User: The target is a DUF4280 domain-containing protein from Bacillales: MMLALLQVLAMGLFSPEYSYVVRGATLKCSQGTDPGILNLPWCHGVYSLDKPVMNVADHVPGVNIGCFGFCKAAGGDVCVPQTFSKWTDGKHDVLIDNEHALLSRSQLVCNRSGIITIEKDGQD
The starting nanobody is: QVQLVETGGGSVQAGDSLTLSCAASERILSNSVIGWYRQVPGKEREPVAALQIVYDSTNYADSVEGRFTISRDNAKNTMYLRMSSLKPEDTAVYYCAAYQFSPRYGLTKYWGQGTQVTVSS

Structure prediction before any mutation:
């Protein structure tokens, strides 16, 4: 019991507030029926354990941002991401390909009223 | 401008299979979402299947999951909907559509003319 409690406390004390995001991260849209996948066809040249690290400019529909199934805000129509702005809250002091590094805390707005968040950072 | 033409509709018995085709007049851009929709008279057109070109990933409406399969052939600029285990409630006019984003025109959608599928008991 004491060892298990210590392990829980240690995990909580050392859990980062955010992590860097790599290609293959799992995304969630507040209006979507299914998770999406974050893709990067042309890597920026920065890697974490052989996985390419993303930046806040990686928000292009159909290139970086995949479909979330069907969209509740569109009356159940097919999800067509309309993600025209950069991800928010990137790492301000780390640039990858001249853009702030993407973090697990970052959010992306879809003009169909969806908020896209990073559910898994892809590093596992 | 992309034009879409559906073929392969017809009348079949419950439990049969049918494959619909959707030929595009020009190459569909890699950042597109392609879908199949259906419309029963007196109801709104509803999506049944979607394919995101970049990932070659698919999504299906709950009513057709496990029975319908969307696919494509890039060499022929053609999308397919393979419908198996057809039920009378699948009777509808089926449409294909392409949704494309471009920086110049924004989100553009193109519809086919529709093809009738009738499933008898």
């Amino acid at each position: 019991m004491m060892l298990a409690l210590l392990q829980v406390l240690a995990m909580g004390l050392f859990s980062p507030e955010y992590s860097y995001v790599v290609r293959g991260a799992t995304l969630k849209c507040s209006q979507g029926t299914d998770p999406g996948i974050l893709n990067l066809p042309w890597c920026h040249g920065v890697y974490s354990l052989d996985k390419p690290v993303m930046n806040v400019a990686d928000h292009v529909p159909g290139v970086n941002i995949g479909c979330f199934g069907f969209c509740k805000a569109a009356g159940g129509d097919v999800c067509v991401p309309q993600t025209f702005s950069k991800w928010t809250d990137g790492k301000h002091d780390v640039l990858i390909d001249n853009e702030h590094a993407l973090l697990s805390r970052s959010q992306l707005v879809c003009n169909r009223s969806g908020i896209i968040t990073i559910e898994k950072d892809g590093q596992d | 401008q992309v034009q879409l033409v559906e073929t392969g509709g017809g009348s079949v018995q419950a439990g049969d299979s049918l494959t619909l085709s959707c030929a595009a007049s020009e190459r569909i851009l890699s950042n597109s979402v392609i879908g199949w929709y259906r419309q029963v008279p007196g109801k709104e057109r509803e999506p049944v299947a979607a394919l995101q070109i970049v990932y070659d990933s698919t999504n299906y409406a709950d009513s057709v999951e496990g029975r319908f399969t969307i696919s494509r052939d890039n060499a022929k600029n053609t999308m397919y909907l393979r419908m198996s285990s057809l039920k009378p409630e699948d009777t509808a006019v089926y449409y294909c559509a392409a949704y494309q984003f471009s920086p110049r025109y924004g989100l553009t959608k193109y519809w086919g003319q529709g093809t009738q599928v009738t499933v008898s008991s």
Where is the site?

Expert: It includes the target's Asp34, Ile37, Asn39 and Pro41, and much of Pro61 to Phe84. Ile37 is on a strand, and the rest lies in loops. Numbering runs sequentially along each chain. All structures and binding effects here are computed and may be mistaken.

Each step changes the parent, the best nanobody so far. The starting parent has no reliably modelled position on the target.

User: What does Val33Arg/Val54Ile/Tyr99Phe do?

Expert: The variant is predicted to bind more weakly, so the start remains the parent. The changes fall in CDR1, CDR2 and CDR3 respectively. Neither design docks reliably, so contacts offer no explanation.

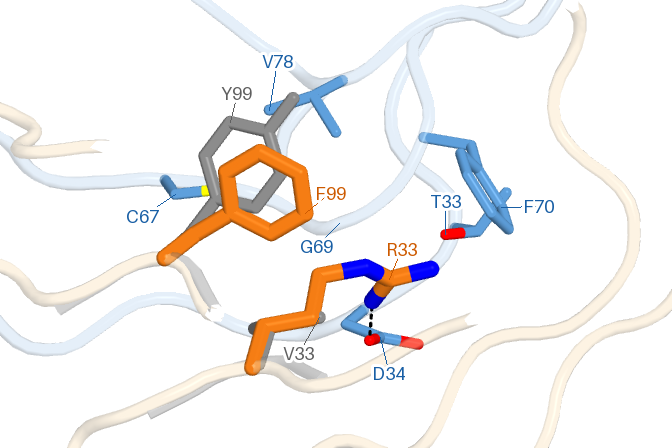
Val33Arg and Tyr99Phe near target Cys67, Phe70 and Val78, with the parent laid onto the new pose (old side chains gray, new orange, target blue). Dashes in these pictures mark polar contacts in a single prediction; the text follows the consensus of the predictions, so the two can differ.

User: And Val54Tyr/Phe101Tyr?

Expert: This is predicted to bind more tightly and becomes the parent. A defined pose emerges, with Tyr54 against target Pro41 and Val63. In CDR3, Tyr101 meets target Pro61, Val80, Pro81 and Phe84, and hydrogen-bonds to the Pro81 backbone. Aromatic rings suit proline-rich surfaces, so either change could help.

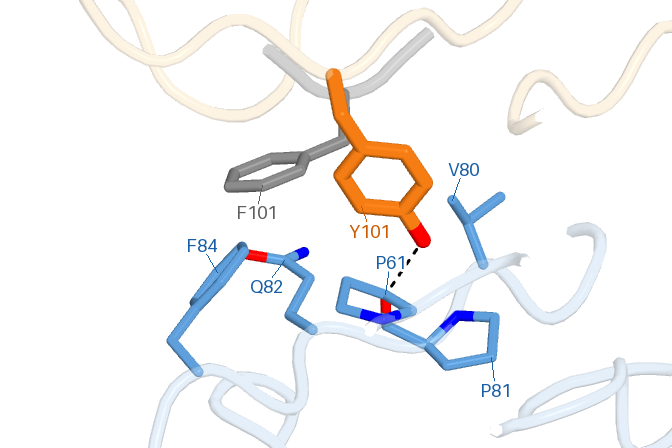
Phe101Tyr beside target Pro61, Val80, Pro81 and Phe84.

User: What about Gln52Asp in CDR2?

Expert: Predicted binding is much weaker, and the change is dropped. Gln52 lies against target Gly66 and Cys67, hydrogen-bonding to the Cys67 backbone. With the shorter, charged aspartate, this parent's pose becomes uncertain.

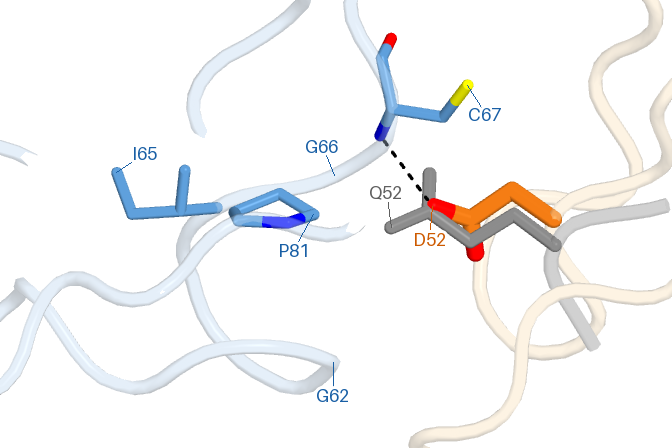
Gln52Asp near target Gly66 and Cys67.

User: And Gln52Asp/Tyr55Phe/Tyr99His?

Expert: The combination is predicted to bind far more tightly, making it the parent. Here Asp52 keeps the bond to target Cys67, so its effect evidently depends on context. In CDR2, Phe55 gives up tyrosine's backbone hydrogen bonds but spreads across target Ile37, Asn39 and Val63 through Gly66. His99 stays on target Val80, losing bonds to Asp77 and Arg112. Better packing may outweigh the lost bonds, though no change is isolated.

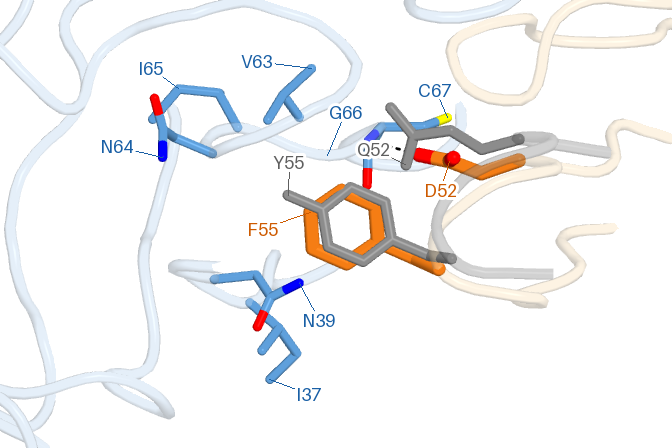
Tyr55Phe and Gln52Asp beside target Ile37, Asn39 and Val63 through Cys67.

User: How does Ser30Arg/Val33Phe/Phe55Glu/Asn59Trp fare?

Expert: It is predicted to bind much more weakly and is discarded. No dependable pose remains. Glutamate replaces a well-surrounded ring with a charge, while larger residues at CDR1 positions 30 and 33 and CDR2 position 59 might crowd the interface.

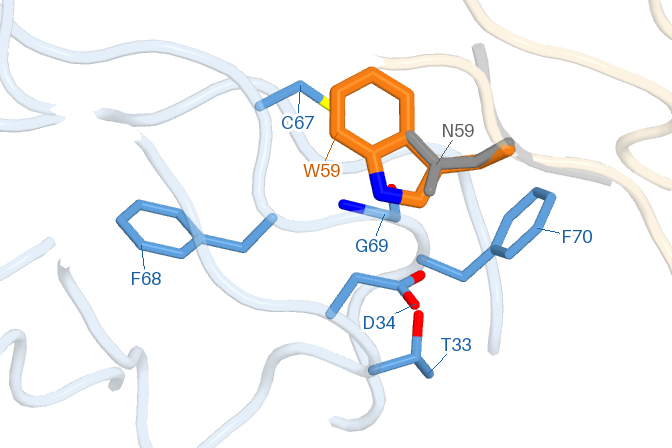
Asn59Trp near target Asp34, Gly69 and Phe70.

User: What about Asn31Thr/Phe55Tyr?

Expert: Much weaker binding is predicted, so the parent stays. In CDR1, Thr31 meets target Gly62 just as asparagine does. Tyr55, however, only grazes target Ile37 and Asn39, and binder Asn59 leaves target Phe70. The added hydroxyl may fit poorly in this pose.

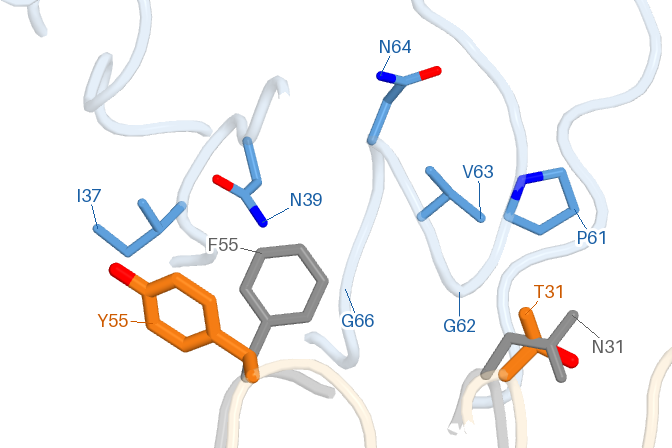
Phe55Tyr and Asn31Thr near target Ile37, Asn39 and Gly62.

User: And Asn31Leu/Val33Leu/Tyr54His/Tyr101His?

Expert: This one is expected to bind more weakly and is set aside. Leu33 gains contact with target Cys67 and Val78, but Leu31 loses Gly62. His54 leaves target Pro41, and His101 only brushes Pro61, without the Pro81 bond. The smaller rings may not reach far enough.

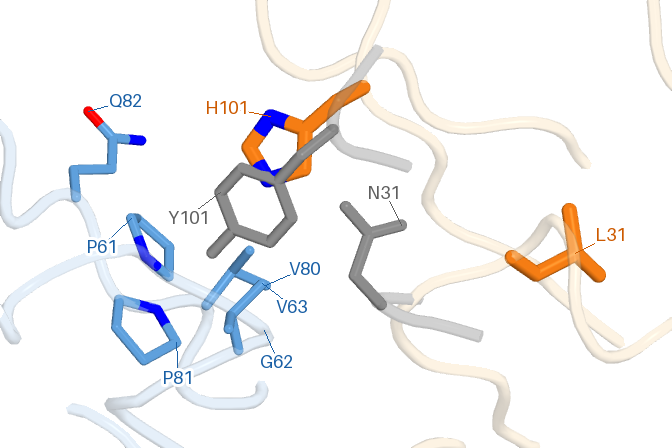
Tyr101His and Asn31Leu near target Pro61, Gly62 and Pro81.

User: What happens with Ser30Ala/Phe55Asp/Tyr101Gln?

Expert: The prediction is far weaker binding, and nothing is kept. The pose becomes unreliable. Ser30 hardly reaches target Gly62, so replacing the extensively packed rings at 55 and 101 with polar chains is the likelier cause.

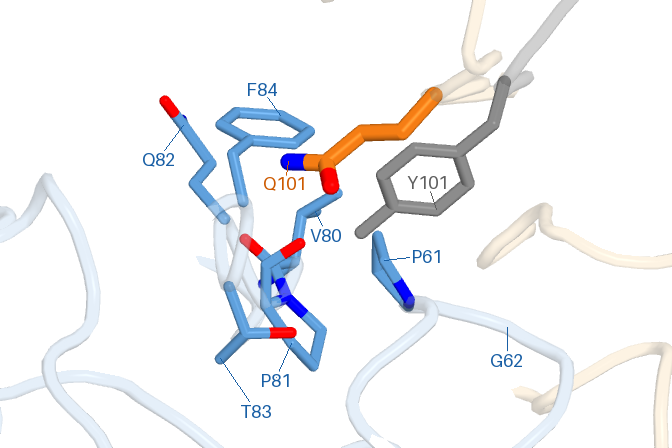
Tyr101Gln near target Pro61, Val80 and Pro81, with the variant laid onto the parent's pose.

User: And Arg104Asp in CDR3?

Expert: It is predicted to bind more tightly and is carried forward. Neither side chain touches the target consistently, so direct contacts don't explain this. Binder Phe55 gains target Gly62 and Tyr105 gains Phe84, while Leu107 loses Gln82. The charge reversal may act indirectly, perhaps through loop shape.

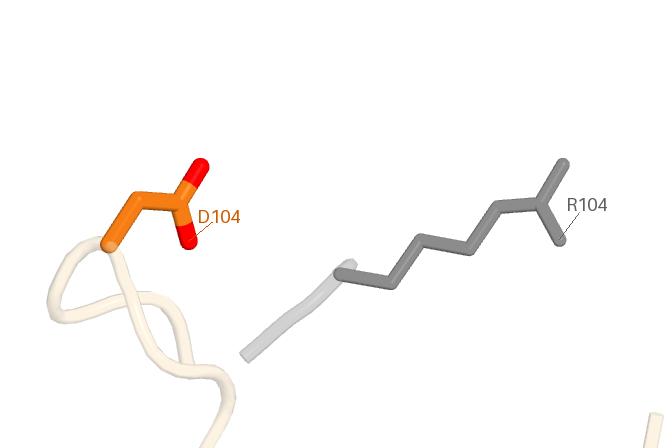
Arg104Asp, with the parent laid onto the new pose and no target residue close enough to draw.

User: What does Ser30Pro/Tyr101Phe do?

Expert: Binding is predicted to weaken, leaving the parent in place. Phe101 keeps target Pro61 and Val80 but loses Pro81 and its hydrogen bond, suggesting that the hydroxyl matters. Pro30 loses a faint contact with target Gly62 and could also alter CDR1.

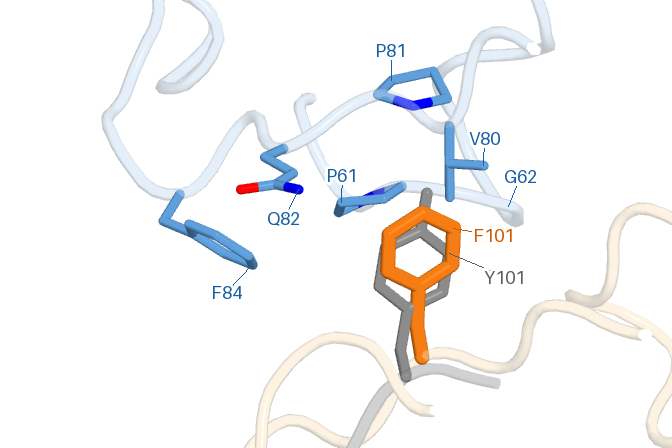
Tyr101Phe beside target Pro61, Val80 and Pro81.

User: And Phe55Tyr/Tyr101Arg/Leu107Trp?

Expert: This variant is predicted to bind far more weakly and is dropped. In CDR3, Trp107 extends from target Val80 to Pro61 and Pro81, bonding to the Pro81 backbone, while Arg101 holds only Pro61. Tyr55 retains just Asn39 of phenylalanine's broad patch. Tryptophan's gains apparently cannot offset these losses.

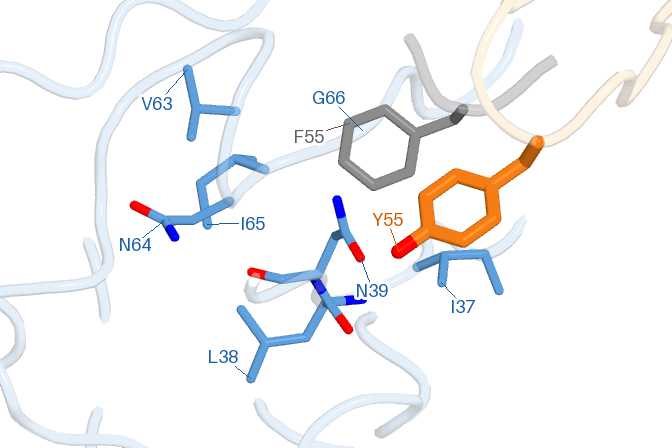
Phe55Tyr near target Ile37, Asn39 and Val63.

User: How about Asp52Glu/Tyr54Phe/His99Tyr/Tyr101Phe?

Expert: Its predicted binding is much weaker, so the parent stands. Glu52 keeps the bond to target Cys67, and Tyr99 adds one to Asp77. But Phe54 loses target Val63, Phe101 loses Pro81, and binder Tyr105 leaves Phe84. These conservative changes seem to loosen the fit, though their shares are unclear.

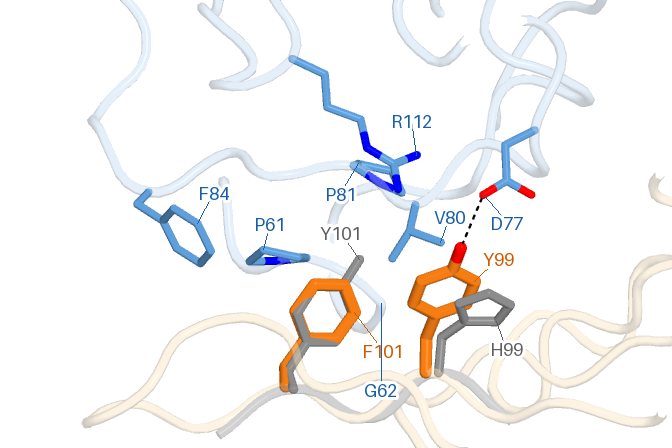
Tyr101Phe and His99Tyr near target Asp77, Val80 and Pro81.

User: And Phe55His/Asp56Gly/Ser57Thr/Ser102Gly?

Expert: Tighter binding is predicted, and this becomes the parent. His55 covers less surface but keeps target Ile37, Asn39 and Val63, adding a hydrogen bond to the Val63 backbone. Histidine may supply that bond without tyrosine's length. Nearby Thr57 brushes target Ile37. The glycines, in CDR2 and CDR3, make no lasting contact but could relax the loops. Binder Val33, Ala50 and Asn59 also gain contacts, so credit cannot be assigned.

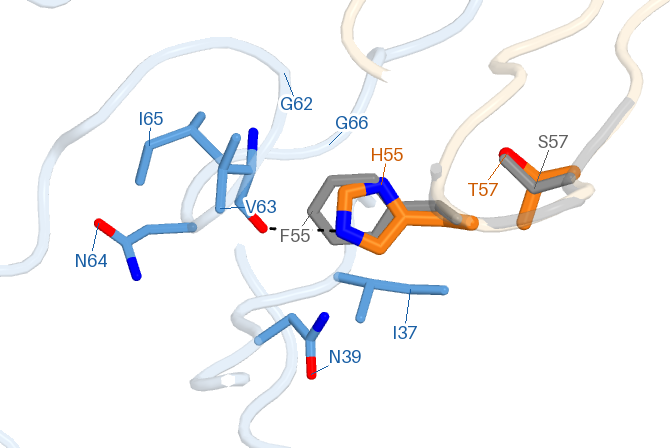
Phe55His and Ser57Thr beside target Ile37, Asn39 and Val63.

User: What about Tyr54Phe/His55Phe/Tyr101Phe/Lys109Arg?

Expert: It is predicted to bind more weakly and is not kept. In CDR3, Arg109 preserves lysine's salt bridge to target Asp77. The phenylalanines touch more of the target, but the backbone bonds to Val63 and Pro81 disappear. Those bonds may be worth more than the extra packing.

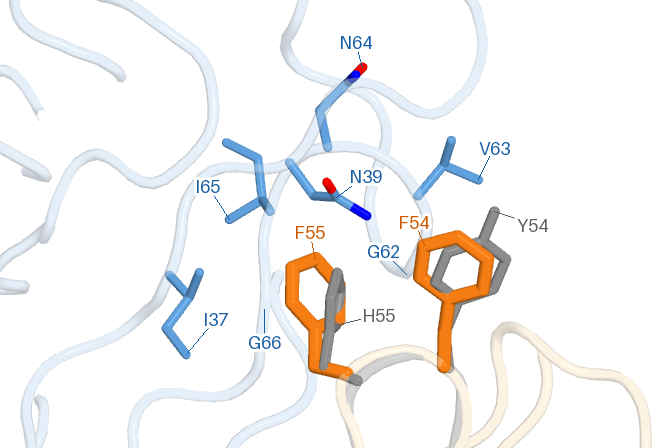
His55Phe and Tyr54Phe near target Ile37, Asn39 and Val63.

User: And Gly35Asp in CDR1?

Expert: The change is predicted to weaken binding and is dropped. Asp35 presses on target Val78, which glycine only skims. Binder Val33 loses Val78, and framework Tyr37 and Pro47 lose target Asp77. A carboxylate probably sits badly against a hydrophobic residue with an acidic neighbor.

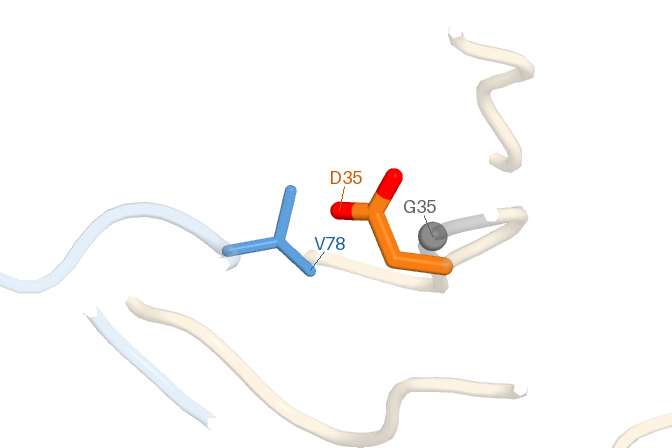
Gly35Asp beside target Val78.

User: How does Tyr54Phe/Asn59Val/Tyr101Arg compare?

Expert: It is expected to bind more weakly, so the parent holds. Phe54 keeps target Pro41. Val59 reaches target Phe70 but loses asparagine's hydrogen bond to Asp34. Arg101 bonds to the Pro81 backbone yet loses packing with Val80 and Pro81, suggesting that the bond alone cannot replace the ring.

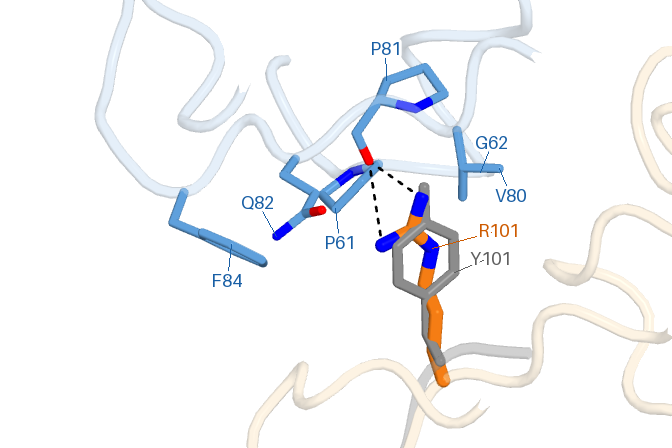
Tyr101Arg near target Pro61, Val80 and Pro81.

User: And Val33Arg alone?

Expert: Predicted binding is weaker, and valine stays. Arg33 gains backbone hydrogen bonds to target Gly69 and Cys79 but loses Val78. Binder Ala50 also loses target Phe70, and Asn59 loses packing with Asp34. Fitting a long, charged chain here probably costs more than the bonds return.

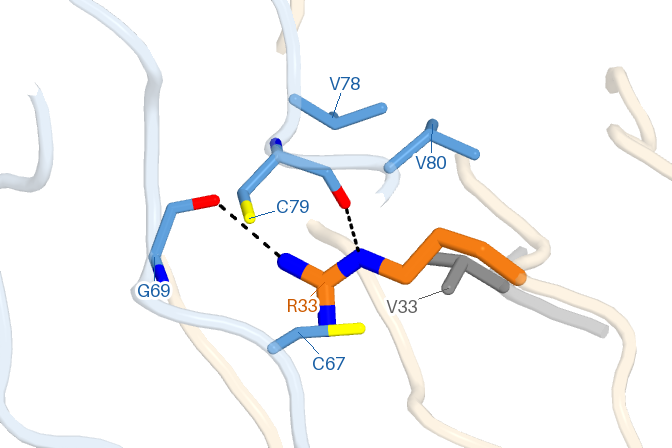
Val33Arg near target Gly69, Val78, Cys79 and Val80.

User: Which design is best overall?

Expert: The one from the Phe55His/Asp56Gly/Ser57Thr/Ser102Gly step. It also carries Gln52Asp, Val54Tyr, Tyr99His, Phe101Tyr and Arg104Asp. It has a confidently modelled interface and is predicted to bind far more tightly than the start.

Its sequence is: QVQLVETGGGSVQAGDSLTLSCAASERILSNSVIGWYRQVPGKEREPVAALDIYHGTTNYADSVEGRFTISRDNAKNTMYLRMSSLKPEDTAVYYCAAHQYGPDYGLTKYWGQGTQVTVSS

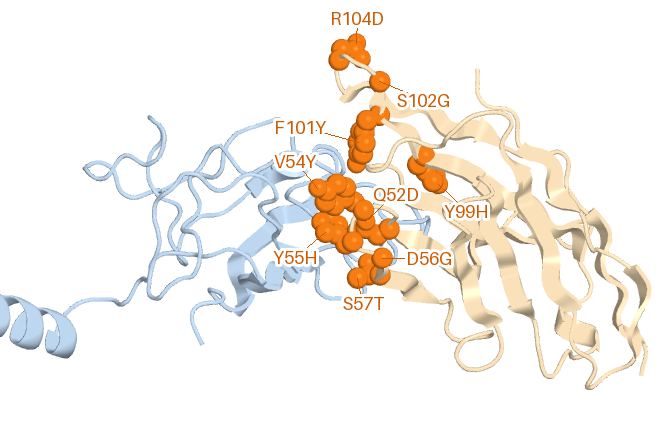
The final complex, with the target pale blue, the binder pale orange and side chains that differ from the start as orange spheres.

User: What does this target want from a binder?

Expert: The predictions favor rings that combine packing with backbone hydrogen bonds: tyrosine at binder position 101 for target Pro61, Val80 and Pro81, and histidine at 55 for Ile37, Asn39 and Val63, with phenylalanine a plausible alternative at 55. Tyr54 covers target Pro41. Asp52 bonds to target Cys67, though it is favored only alongside the changes at 55 and 99. These preferences come mostly from combined changes.

Binder Val33, Ala50, His99 and Leu107 cover the hydrophobic patch of target Phe70, Val78 and Val80. The target's acids take polar partners: Tyr37 and Lys109 for Asp77, and Asn59 for Asp34. Away from direct contact, aspartate is favored over arginine at 104.

The predictions argue against arginine at 33 and aspartate at 35 and, less directly, against acids or tyrosine at 55 and replacing Tyr101. Extra contacts tend not to help when they displace existing ones.